# Substitutions in a minibinder against a DUF302 domain-containing protein

The target was a DUF302 domain-containing protein.

Target sequence: MYQLAKGLIDVNVEDFAYVVETEKSFEEASVSVLRAVEQKGWAVFNVIDIGERLSSKGFDQKPLKLIEMCNGKHANTFLNKSRYVSLFMPCRINIMEENGKIKIATMRASVMSQFFPEVVAEEAMAVEKAVIEIIDNAK

Starting binder sequence: SIRERFLRAVQREYERAEENDDKDFYLVLYGQYSDASEEVLQEMKAAAEGDRARLESMLLRYVAMGEDVDQPDASPEQRRRIQRKVDEYLEKLQ

Backbone model:
């Protein structure tokens, strides 16, 4: 009974996301992801600590950090196919606490091919593989 | 602080790192997220221990990270702009 809607709606996160668990603390996982992004040769655009922002406003929110990153070659390729692909950009890795565990997660880039037929699935899978490798090296 | 906890985690990874490439990355990362950039530049100089190539590499990473440039895919113009900034830092640190 750990489905979103207690069996009314069966939403499987693995249909659209890659998620791993880590024994690292929230802060250690965050640093490790940044290291792995740099080792892959990708740029970090932004680090957004949503958990901190909400907590500083008085909400009771668990740790959540977004790391926005990209590879310029891939970004350019997809933008030349459709401007609306930008709604899926930049690539993002989330570090979050869930049920007392630290998770590292990303949306699968291959999801783009479901909405943009001009996005070749193999190109989207290449981006997805790269982000999965970053996460696997950070965990 | 959450920012302070993040910076402490960066510092711990710096202290744990055994390879210079990892240590240099964490020092560069600390510089990007702290308000003490001038002090971090001096720490980069000290960490390099007179190895000019190592210092140039750290400064290159620092400038590239601050300008959101994918170094492997940087254009010749981006590389020249980054190198110009690195050279400015090198002069300041002499």
């Amino acid at each position: 009974m750990y489905q979103l809607a207690k069996g009314l709606i069966d939403v499987n996160v693995e249909d659209f996301a890659y998620v791993v668990e880590t024994e690292k603390s929230f802060e250690e996982a965050s640093v490790s992801v940044l290291r792995a992004v740099e080792q892959k040769g990708w740029a970090v655009f932004n680090v957004i600590d949503i958990g901190e922002r909400l907590s500083s406003k008085g909400f009771d929110q668990k740790p959540l950090k977004l790391i926005e990153m990209c590879n310029g070659k891939h970004a350019n390729t997809f933008l030349n196919k459709s401007r609306y692909v930008s709604l899926f950009m930049p690539c993002r890795i989330n570090i979050m606490e869930e049920n007392g565990k630290i998770k590292i997660a990303t949306m699968r880039a291959s999801v783009m091919s479901q909405f943009f037929p001009e996005v070749v699935a193999e190109e989207a899978m290449a981006v997805e593989k790269a982000v999965i490798e970053i996460i696997d090296n950070a965990k | 602080s959450i920012r302070e906890r993040f910076l402490r985690a960066v510092q711990r990874e710096y202290e744990r790192a055994e390879e210079n490439d990892d240590k240099d990355f964490y020092l560069v990362l600390y510089g990007q997220y702290s308000d003490a950039s001038e002090e971090v530049l001096q720490e980069m100089k000290a960490a390099a221990e007179g190895d000019r190539a190592r210092l140039e590499s750290m400064l290159l990473r620092y400038v590239a990270m601050g300008e959101d440039v994918d170094q492997p895919d940087a254009s010749p113009e981006q590389r020249r702009r980054i190198q110009r900034k690195v050279d400015e830092y090198l002069e300041k640190l002499q």

No experiment stands behind these structures or binding outcomes; all are computed predictions.

## Trial 1: R to N at position 3, A to L at 9, D to V at 68

In the starting binder, the first incumbent, R3 on helix 1 had no regular partner, A9 lay against target E27, and loop residue D68 rested on target F45.

The modelled interaction weakened, and the substitutions were dropped. The variant could not be placed reliably on the target, leaving the cause unclear.

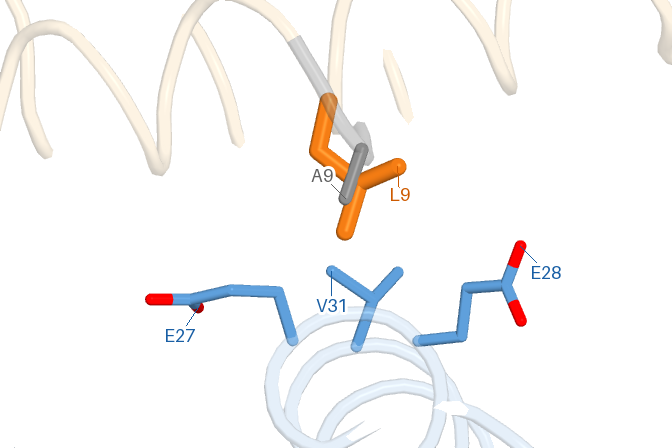
A to L at position 9, with the old side chain gray, the new one orange, and target E27, E28 and V31 blue. The close-ups each come from a single predicted structure, whose polar contacts are dashed; only those that persist from model to model count as bonds in the text.

## Trial 2: V to M at position 10, Y to K at 33, D to F at 70

Binder V10 on helix 1 grazed target V31, and Y33 on helix 2 lay against target V47. Loop residue D70 touched target N71 and hydrogen-bonded to the backbone of A43 and G72.

Predicted binding was essentially unchanged, so the incumbent stayed. M10 settled against target V31, K33 only brushed V47, and F70 spread over A43, F45, C70, N71 and G72. Added nonpolar contact may have offset the lost hydrogen bonds and tyrosine packing.

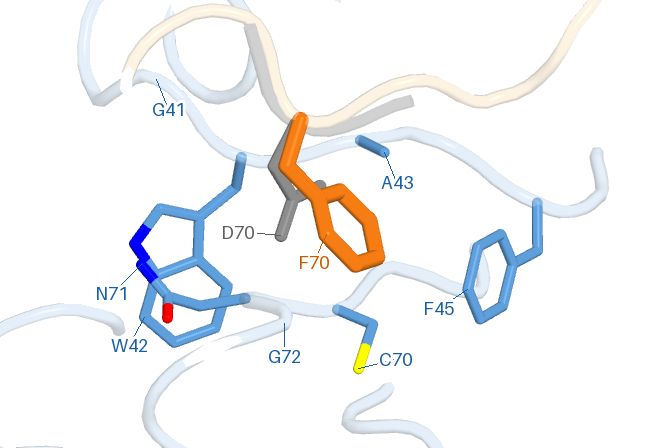
D to F at position 70, with target residues including A43, F45, N71 and G72.

## Trial 3: D to G at position 68

This substitution removed the acidic side chain of binder D68, which had rested on target F45.

The modelled interaction grew stronger, and the variant became the incumbent. G68 only skimmed target A43, V44 and F45, but binder D70 gained contact with target W42. Glycine may have let the loop settle differently while sparing a carboxylate the cost of shedding water beside an aromatic ring.

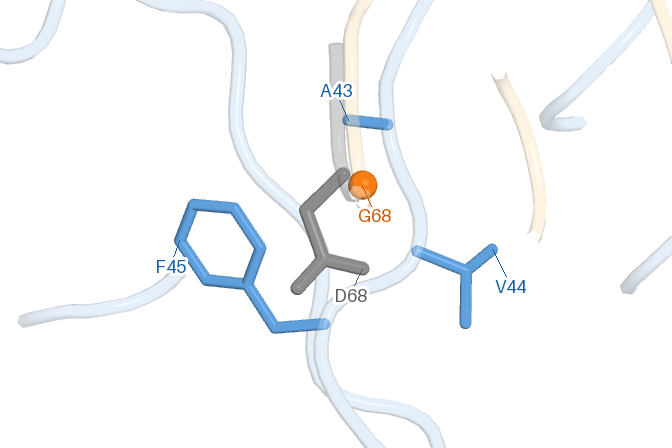
D to G at position 68, with target A43, V44 and F45.

## Trial 4: F to I at position 6

A branched aliphatic side chain replaced the ring of binder F6, which reached from helix 1 to target S30, V31 and L34.

The substitution was expected to hurt badly and was discarded. No dependable bound arrangement emerged. Isoleucine probably lacked the reach and flat face needed to cover this patch of target helix.

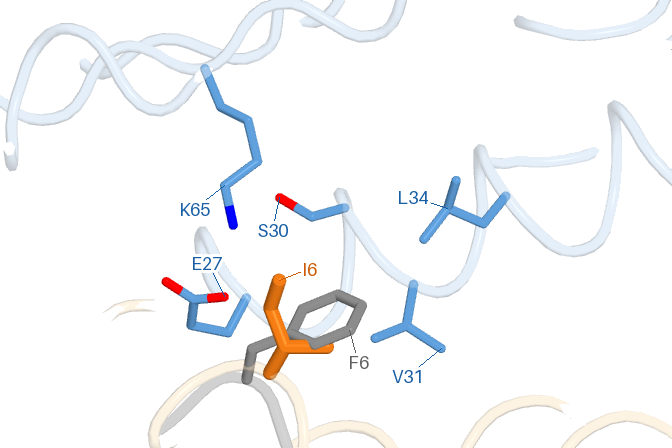
F to I at position 6, with target residues including S30, V31 and L34.

## Trial 5: F to V at position 6

The same binder ring, lying over target S30, V31 and L34, was exchanged for valine.

Predicted binding weakened, and F6 stayed. The binder's placement was again uncertain. Both trials suggested that hydrophobicity alone was insufficient here, although neither explained why valine cost less than isoleucine.

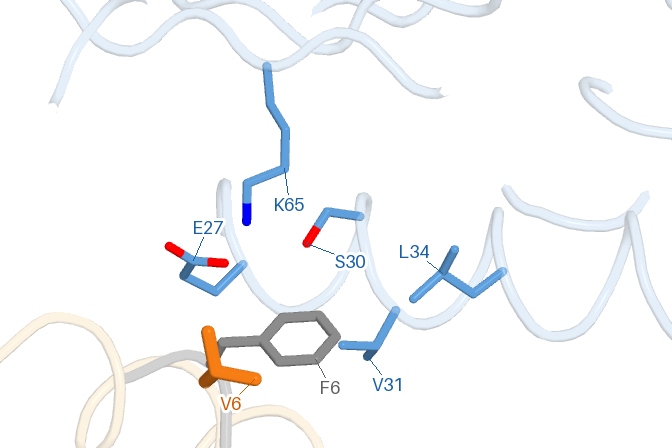
F to V at position 6, with target residues including S30, V31 and L34.

## Trial 6: D to G at position 22, F to I at 25, D to L at 73

On binder helix 2, D22 formed a salt bridge with target R35, and F25 covered target L34, R35 and E38. Loop residue D73 lightly touched target N71 and K73.

The modelled interaction became much weaker, and the incumbent stood. The complex could not be modelled with confidence. Glycine removed a charge partner for R35 and may have loosened the helix, but its share of the loss was not isolated.

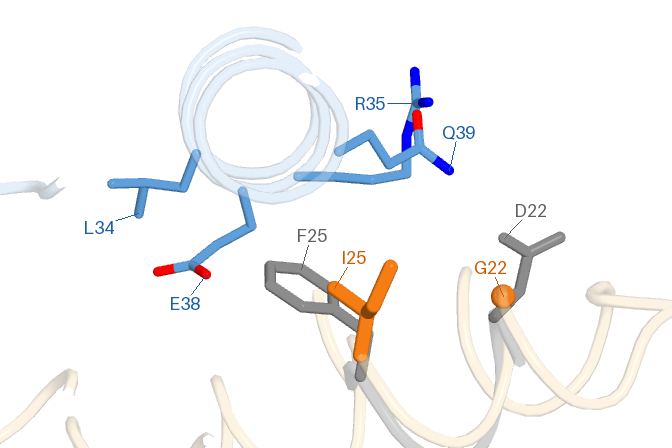
F to I at position 25 and D to G at 22, with target L34, R35, E38 and Q39.

## Trial 7: D to S at position 70

Serine replaced binder D70, which in the incumbent touched target W42 and A43 and hydrogen-bonded to the backbone of G72.

This substitution was expected to help and was carried forward. S70 kept the W42 and A43 contacts and bonded instead to the backbone of target G41. Elsewhere, binder R12 gained a salt bridge with target E28, binder E13 no longer crowded that acid, and binder P72 left G41. A small, neutral hydroxyl plausibly suited this backbone-lined site better than a carboxylate.

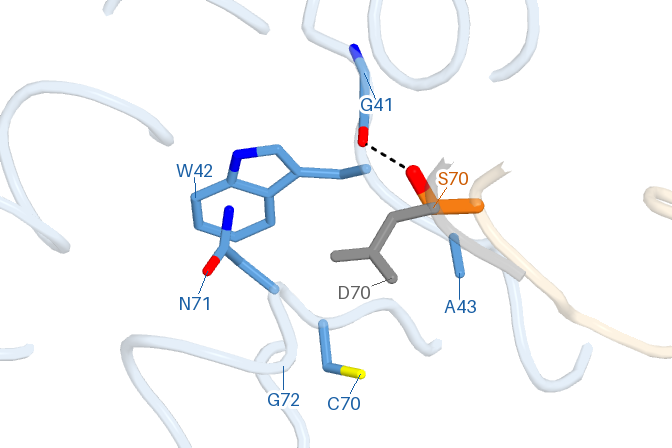
D to S at position 70, with target residues including G41, W42, A43 and G72.

## Trial 8: R to T at position 5, R to Y at 12, F to W at 25

Binder R5 and R12 on helix 1 formed salt bridges with target E27 and E28, respectively. Binder F25 lay across target L34, R35 and E38.

Together the substitutions weakened the modelled interaction, and none was kept. T5 still touched E27, Y12 scarcely reached E28, and W25 retained the same neighbours. Binder V10 and Y26 lost packing contacts, while F6 and Y33 gained some. The missing salt bridges were a likely cause, though the larger ring may have contributed.

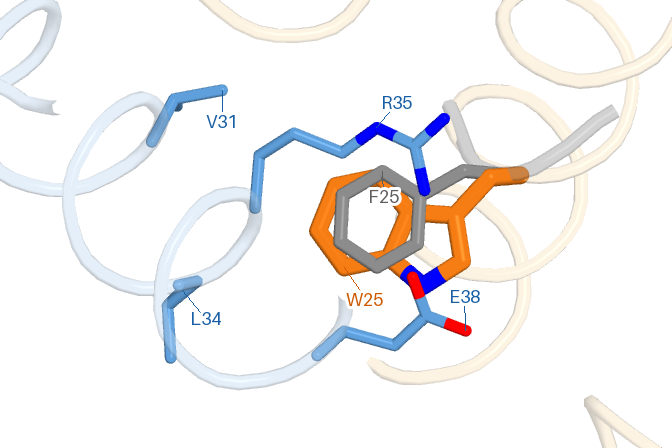
F to W at position 25, with target V31, L34, R35 and E38.

## Trial 9: I to T at position 2, F to Y at 6, F to V at 25

Binder I2, at the start of helix 1, touched target E52. F6 covered target S30, V31 and L34, and F25 met target L34, R35 and E38.

Predicted binding strengthened, making this variant the incumbent. T2 had no persistent partner, Y6 kept only V31, and V25 lay against target R35, E38 and Q39. Binder E13 gained a salt bridge with target K24. Target R35 lost its bridge to binder D21 but escaped the like charge of binder R61. The gain may have come from a general reseating, with no single substitution clearly responsible.

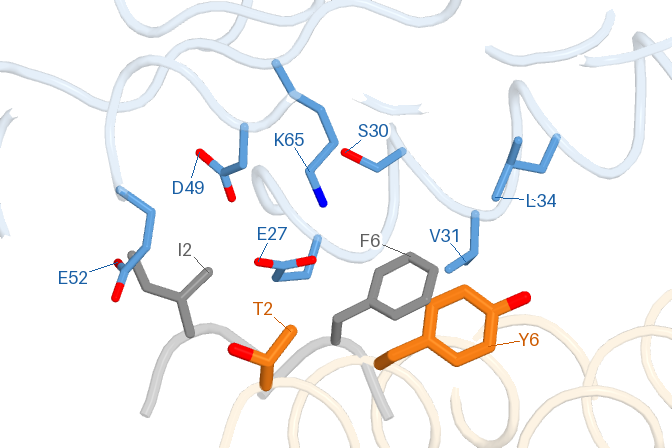
F to Y at position 6 and I to T at 2, with target residues including V31, L34 and E52.

## Trial 10: T to S at position 2, Y to F at 6, V to A at 10

These substitutions all fell on binder helix 1, where T2 made no lasting contact and both Y6 and V10 touched target V31.

The combination was expected to help, and it passed into the incumbent. S2 hydrogen-bonded to target E52, F6 reached target L34 as well as V31, and A10 still met V31. Binder Y26 gained a hydrogen bond to target S32. A nonpolar ring beside a small, helix-favoring alanine may have fitted more snugly, though the effects were not separated.

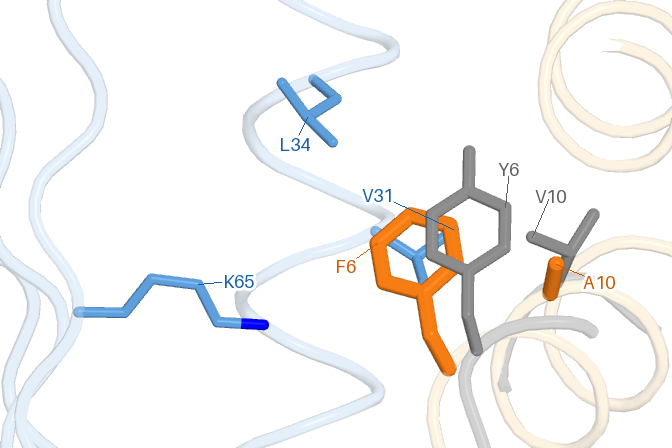
Y to F at position 6 and V to A at 10, with target V31, L34 and K65.

## Trial 11: Y to Q at position 26

Glutamine replaced binder Y26 on helix 2, which lay against target V31, S32 and R35 and hydrogen-bonded to S32 and R35.

The modelled interaction weakened sharply, so Y26 remained. No trustworthy placement was found. Glutamine can form hydrogen bonds, but presumably could not replace a rigid ring that both covered surface and held a hydroxyl in position.

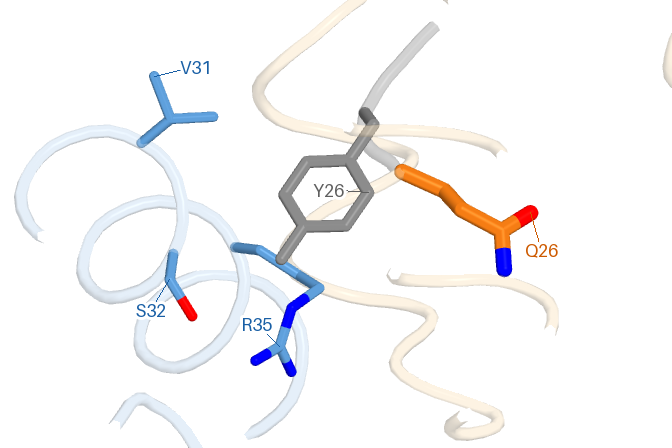
Y to Q at position 26, laid onto the earlier design's pose, with target V31, S32 and R35.

## Trial 12: R to H at position 61

Histidine replaced binder R61 on helix 4, which lay alongside target E38 and formed a salt bridge with it.

A large loss of binding was predicted, and the incumbent was retained. The variant's contacts were too uncertain to interpret. Being shorter and mostly uncharged at neutral pH, histidine probably could not sustain the bridge.

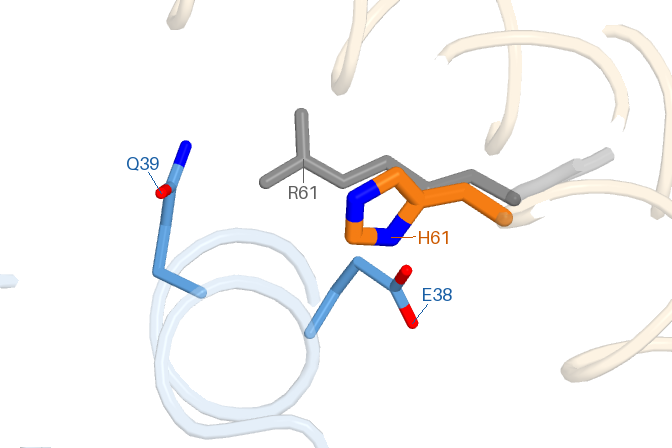
R to H at position 61, with target E38 and Q39.

## Trial 13: R to E at position 12, D to E at 22, R to K at 54

Binder R12 paired with target E28, while D22 bridged to target R35 and hydrogen-bonded to Q39. Binder R54 on helix 4 had no regular target partner.

The set was expected to hurt severely and was dropped. E12 put a negative charge beside E28, E22 kept the R35 bridge without the Q39 bond, and K54 stayed out of contact. Turning attraction into repulsion seemed the likeliest cause, although binder V25 also lost touch with Q39.

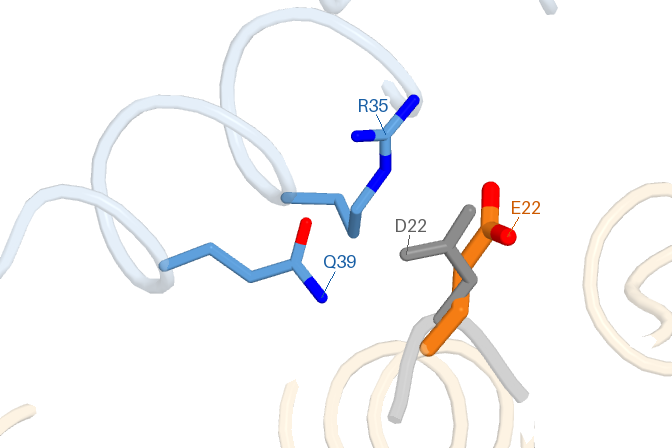
D to E at position 22, with target R35 and Q39.

## Trial 14: R to N at position 16

A neutral amide replaced binder R16 on helix 1, another salt-bridge partner of target E28.

The modelled interaction held about level, and the incumbent stayed. N16 made no consistent target contact. The bridge was apparently dispensable, perhaps because binder R12 already paired with E28.

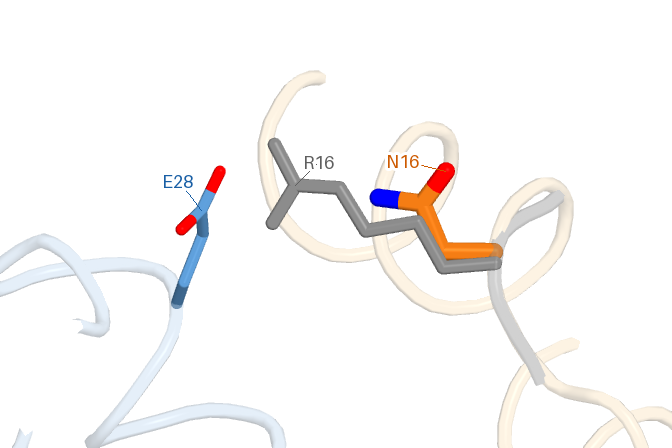
R to N at position 16, with target E28.

## Trial 15: V to K at position 25, S to V at 70, D to Y at 73

Binder V25 touched target R35, E38 and Q39. In the binder's loop, S70 met target W42 and A43, and D73 hydrogen-bonded to the backbone of target G72.

Predicted binding fell steeply, and the substitutions were discarded. Without a reliable complex, the reason was conjectural: lysine may have been repelled by R35, or the bulkier loop residues may have fitted poorly.

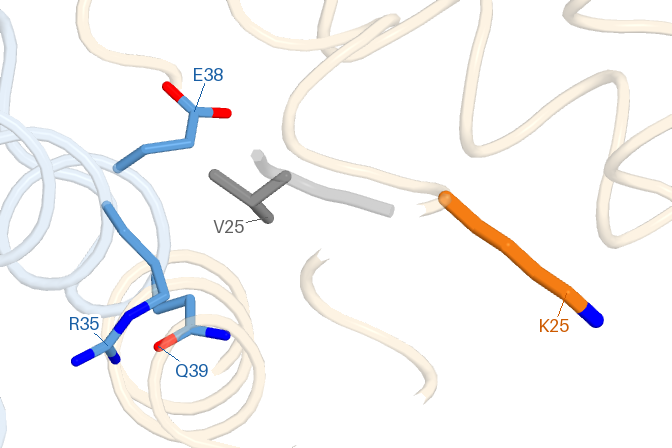
V to K at position 25, laid onto the earlier design's pose, with target R35, E38 and Q39.

## Trial 16: E to N at position 39

Asparagine replaced binder E39 on helix 3, which had no sustained contact with the target.

The substitution was expected to hurt and was not kept. N39 also lacked a target partner, so contacts did not explain the result. Asparagine's low helix propensity was one possible cause.

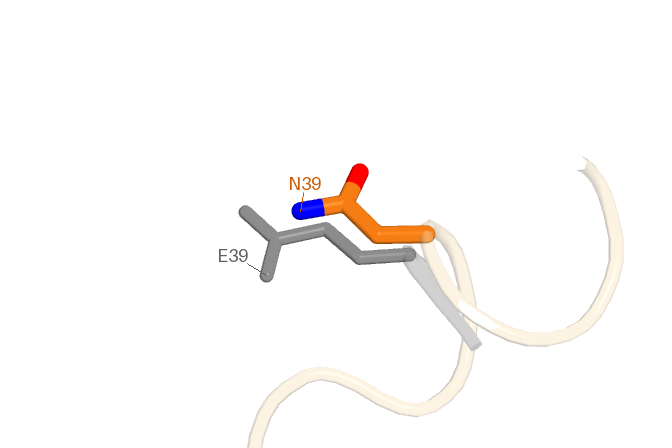
E to N at position 39, with no target residue close enough to be drawn.

## Trial 17: S to K at position 2, L to I at 29, M to R at 65

Binder S2 hydrogen-bonded to target E52, L29 on helix 2 lay against target L34 and R35, and M65 on helix 4 touched target E38.

The modelled interaction got weaker, leaving the incumbent in place. K2 and R65 formed salt bridges with E52 and E38, respectively, and I29 kept the same neighbours, but binder R5 lost its bridge to target E27. The new charge pairs may not have repaid that loss and their own desolvation.

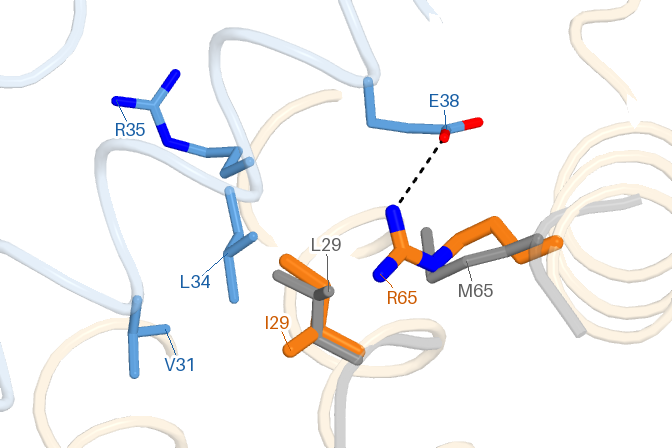
L to I at position 29 and M to R at 65, with target V31, L34, R35 and E38.

## Trial 18: V to L at position 25

This substitution lengthened binder V25, which sat against target R35, E38 and Q39.

It was expected to hurt greatly, and V25 stayed. L25 touched the same residues, but binder E13 lost its bridge to target K24, and binder D21 its hydrogen bond to Q39. Binder S2 and F6 gained contacts with target D49 and S30, respectively. Leucine's shape may have shifted the binder, though the contacts did not fully explain so large a loss.

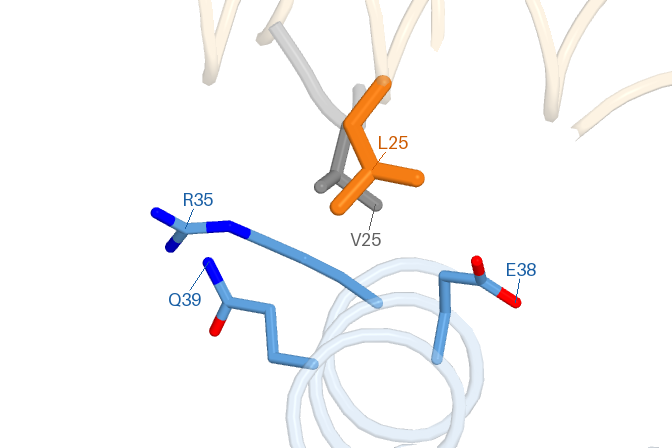
V to L at position 25, with target R35, E38 and Q39.

## The final design and the target's preferences

The incumbent from trial 10 was the best of the series, with far stronger predicted binding than the start. It carried I to S at position 2, V to A at 10, F to V at 25, D to G at 68 and D to S at 70.

Final binder sequence: SSRERFLRAAQREYERAEENDDKDVYLVLYGQYSDASEEVLQEMKAAAEGDRARLESMLLRYVAMGEGVSQPDASPEQRRRIQRKVDEYLEKLQ

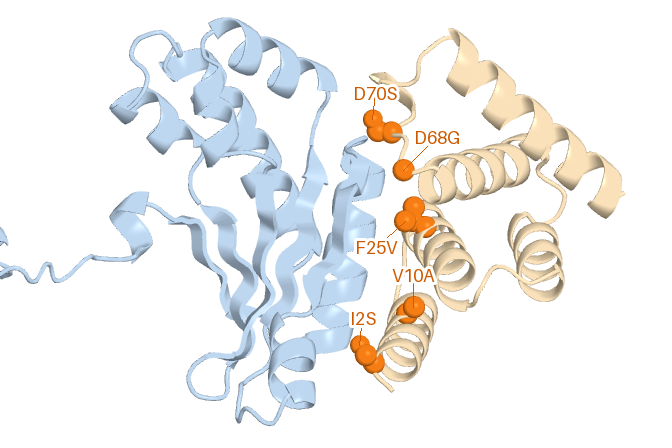
The whole final complex, with the target pale blue, the binder pale orange, and side chains that differ from the start as orange spheres.

The predictions favored aromatic binder residues against the target helix from V31 to R35: phenylalanine at position 6 and a hydrogen-bonding tyrosine at 26. In the best design these were flanked by alanine at 10, valine at 25 and leucine at 29.

Around that core they favored complementary charges, most clearly binder R61 against target E38. Binder R5, R12 and D22, facing target E27, E28 and R35, had support only from combined substitutions, while R16 appeared dispensable. Near target W42 to F45, the preferred binder loop residues were small and uncharged, with glycine at 68 and serine at 70.

The predictions disfavored isoleucine or valine at binder position 6, leucine at 25, glutamine at 26, asparagine at 39, histidine at 61 and probably an acid at 12. Neither a conservative substitution nor an added salt bridge guaranteed that the modelled interaction would keep its strength.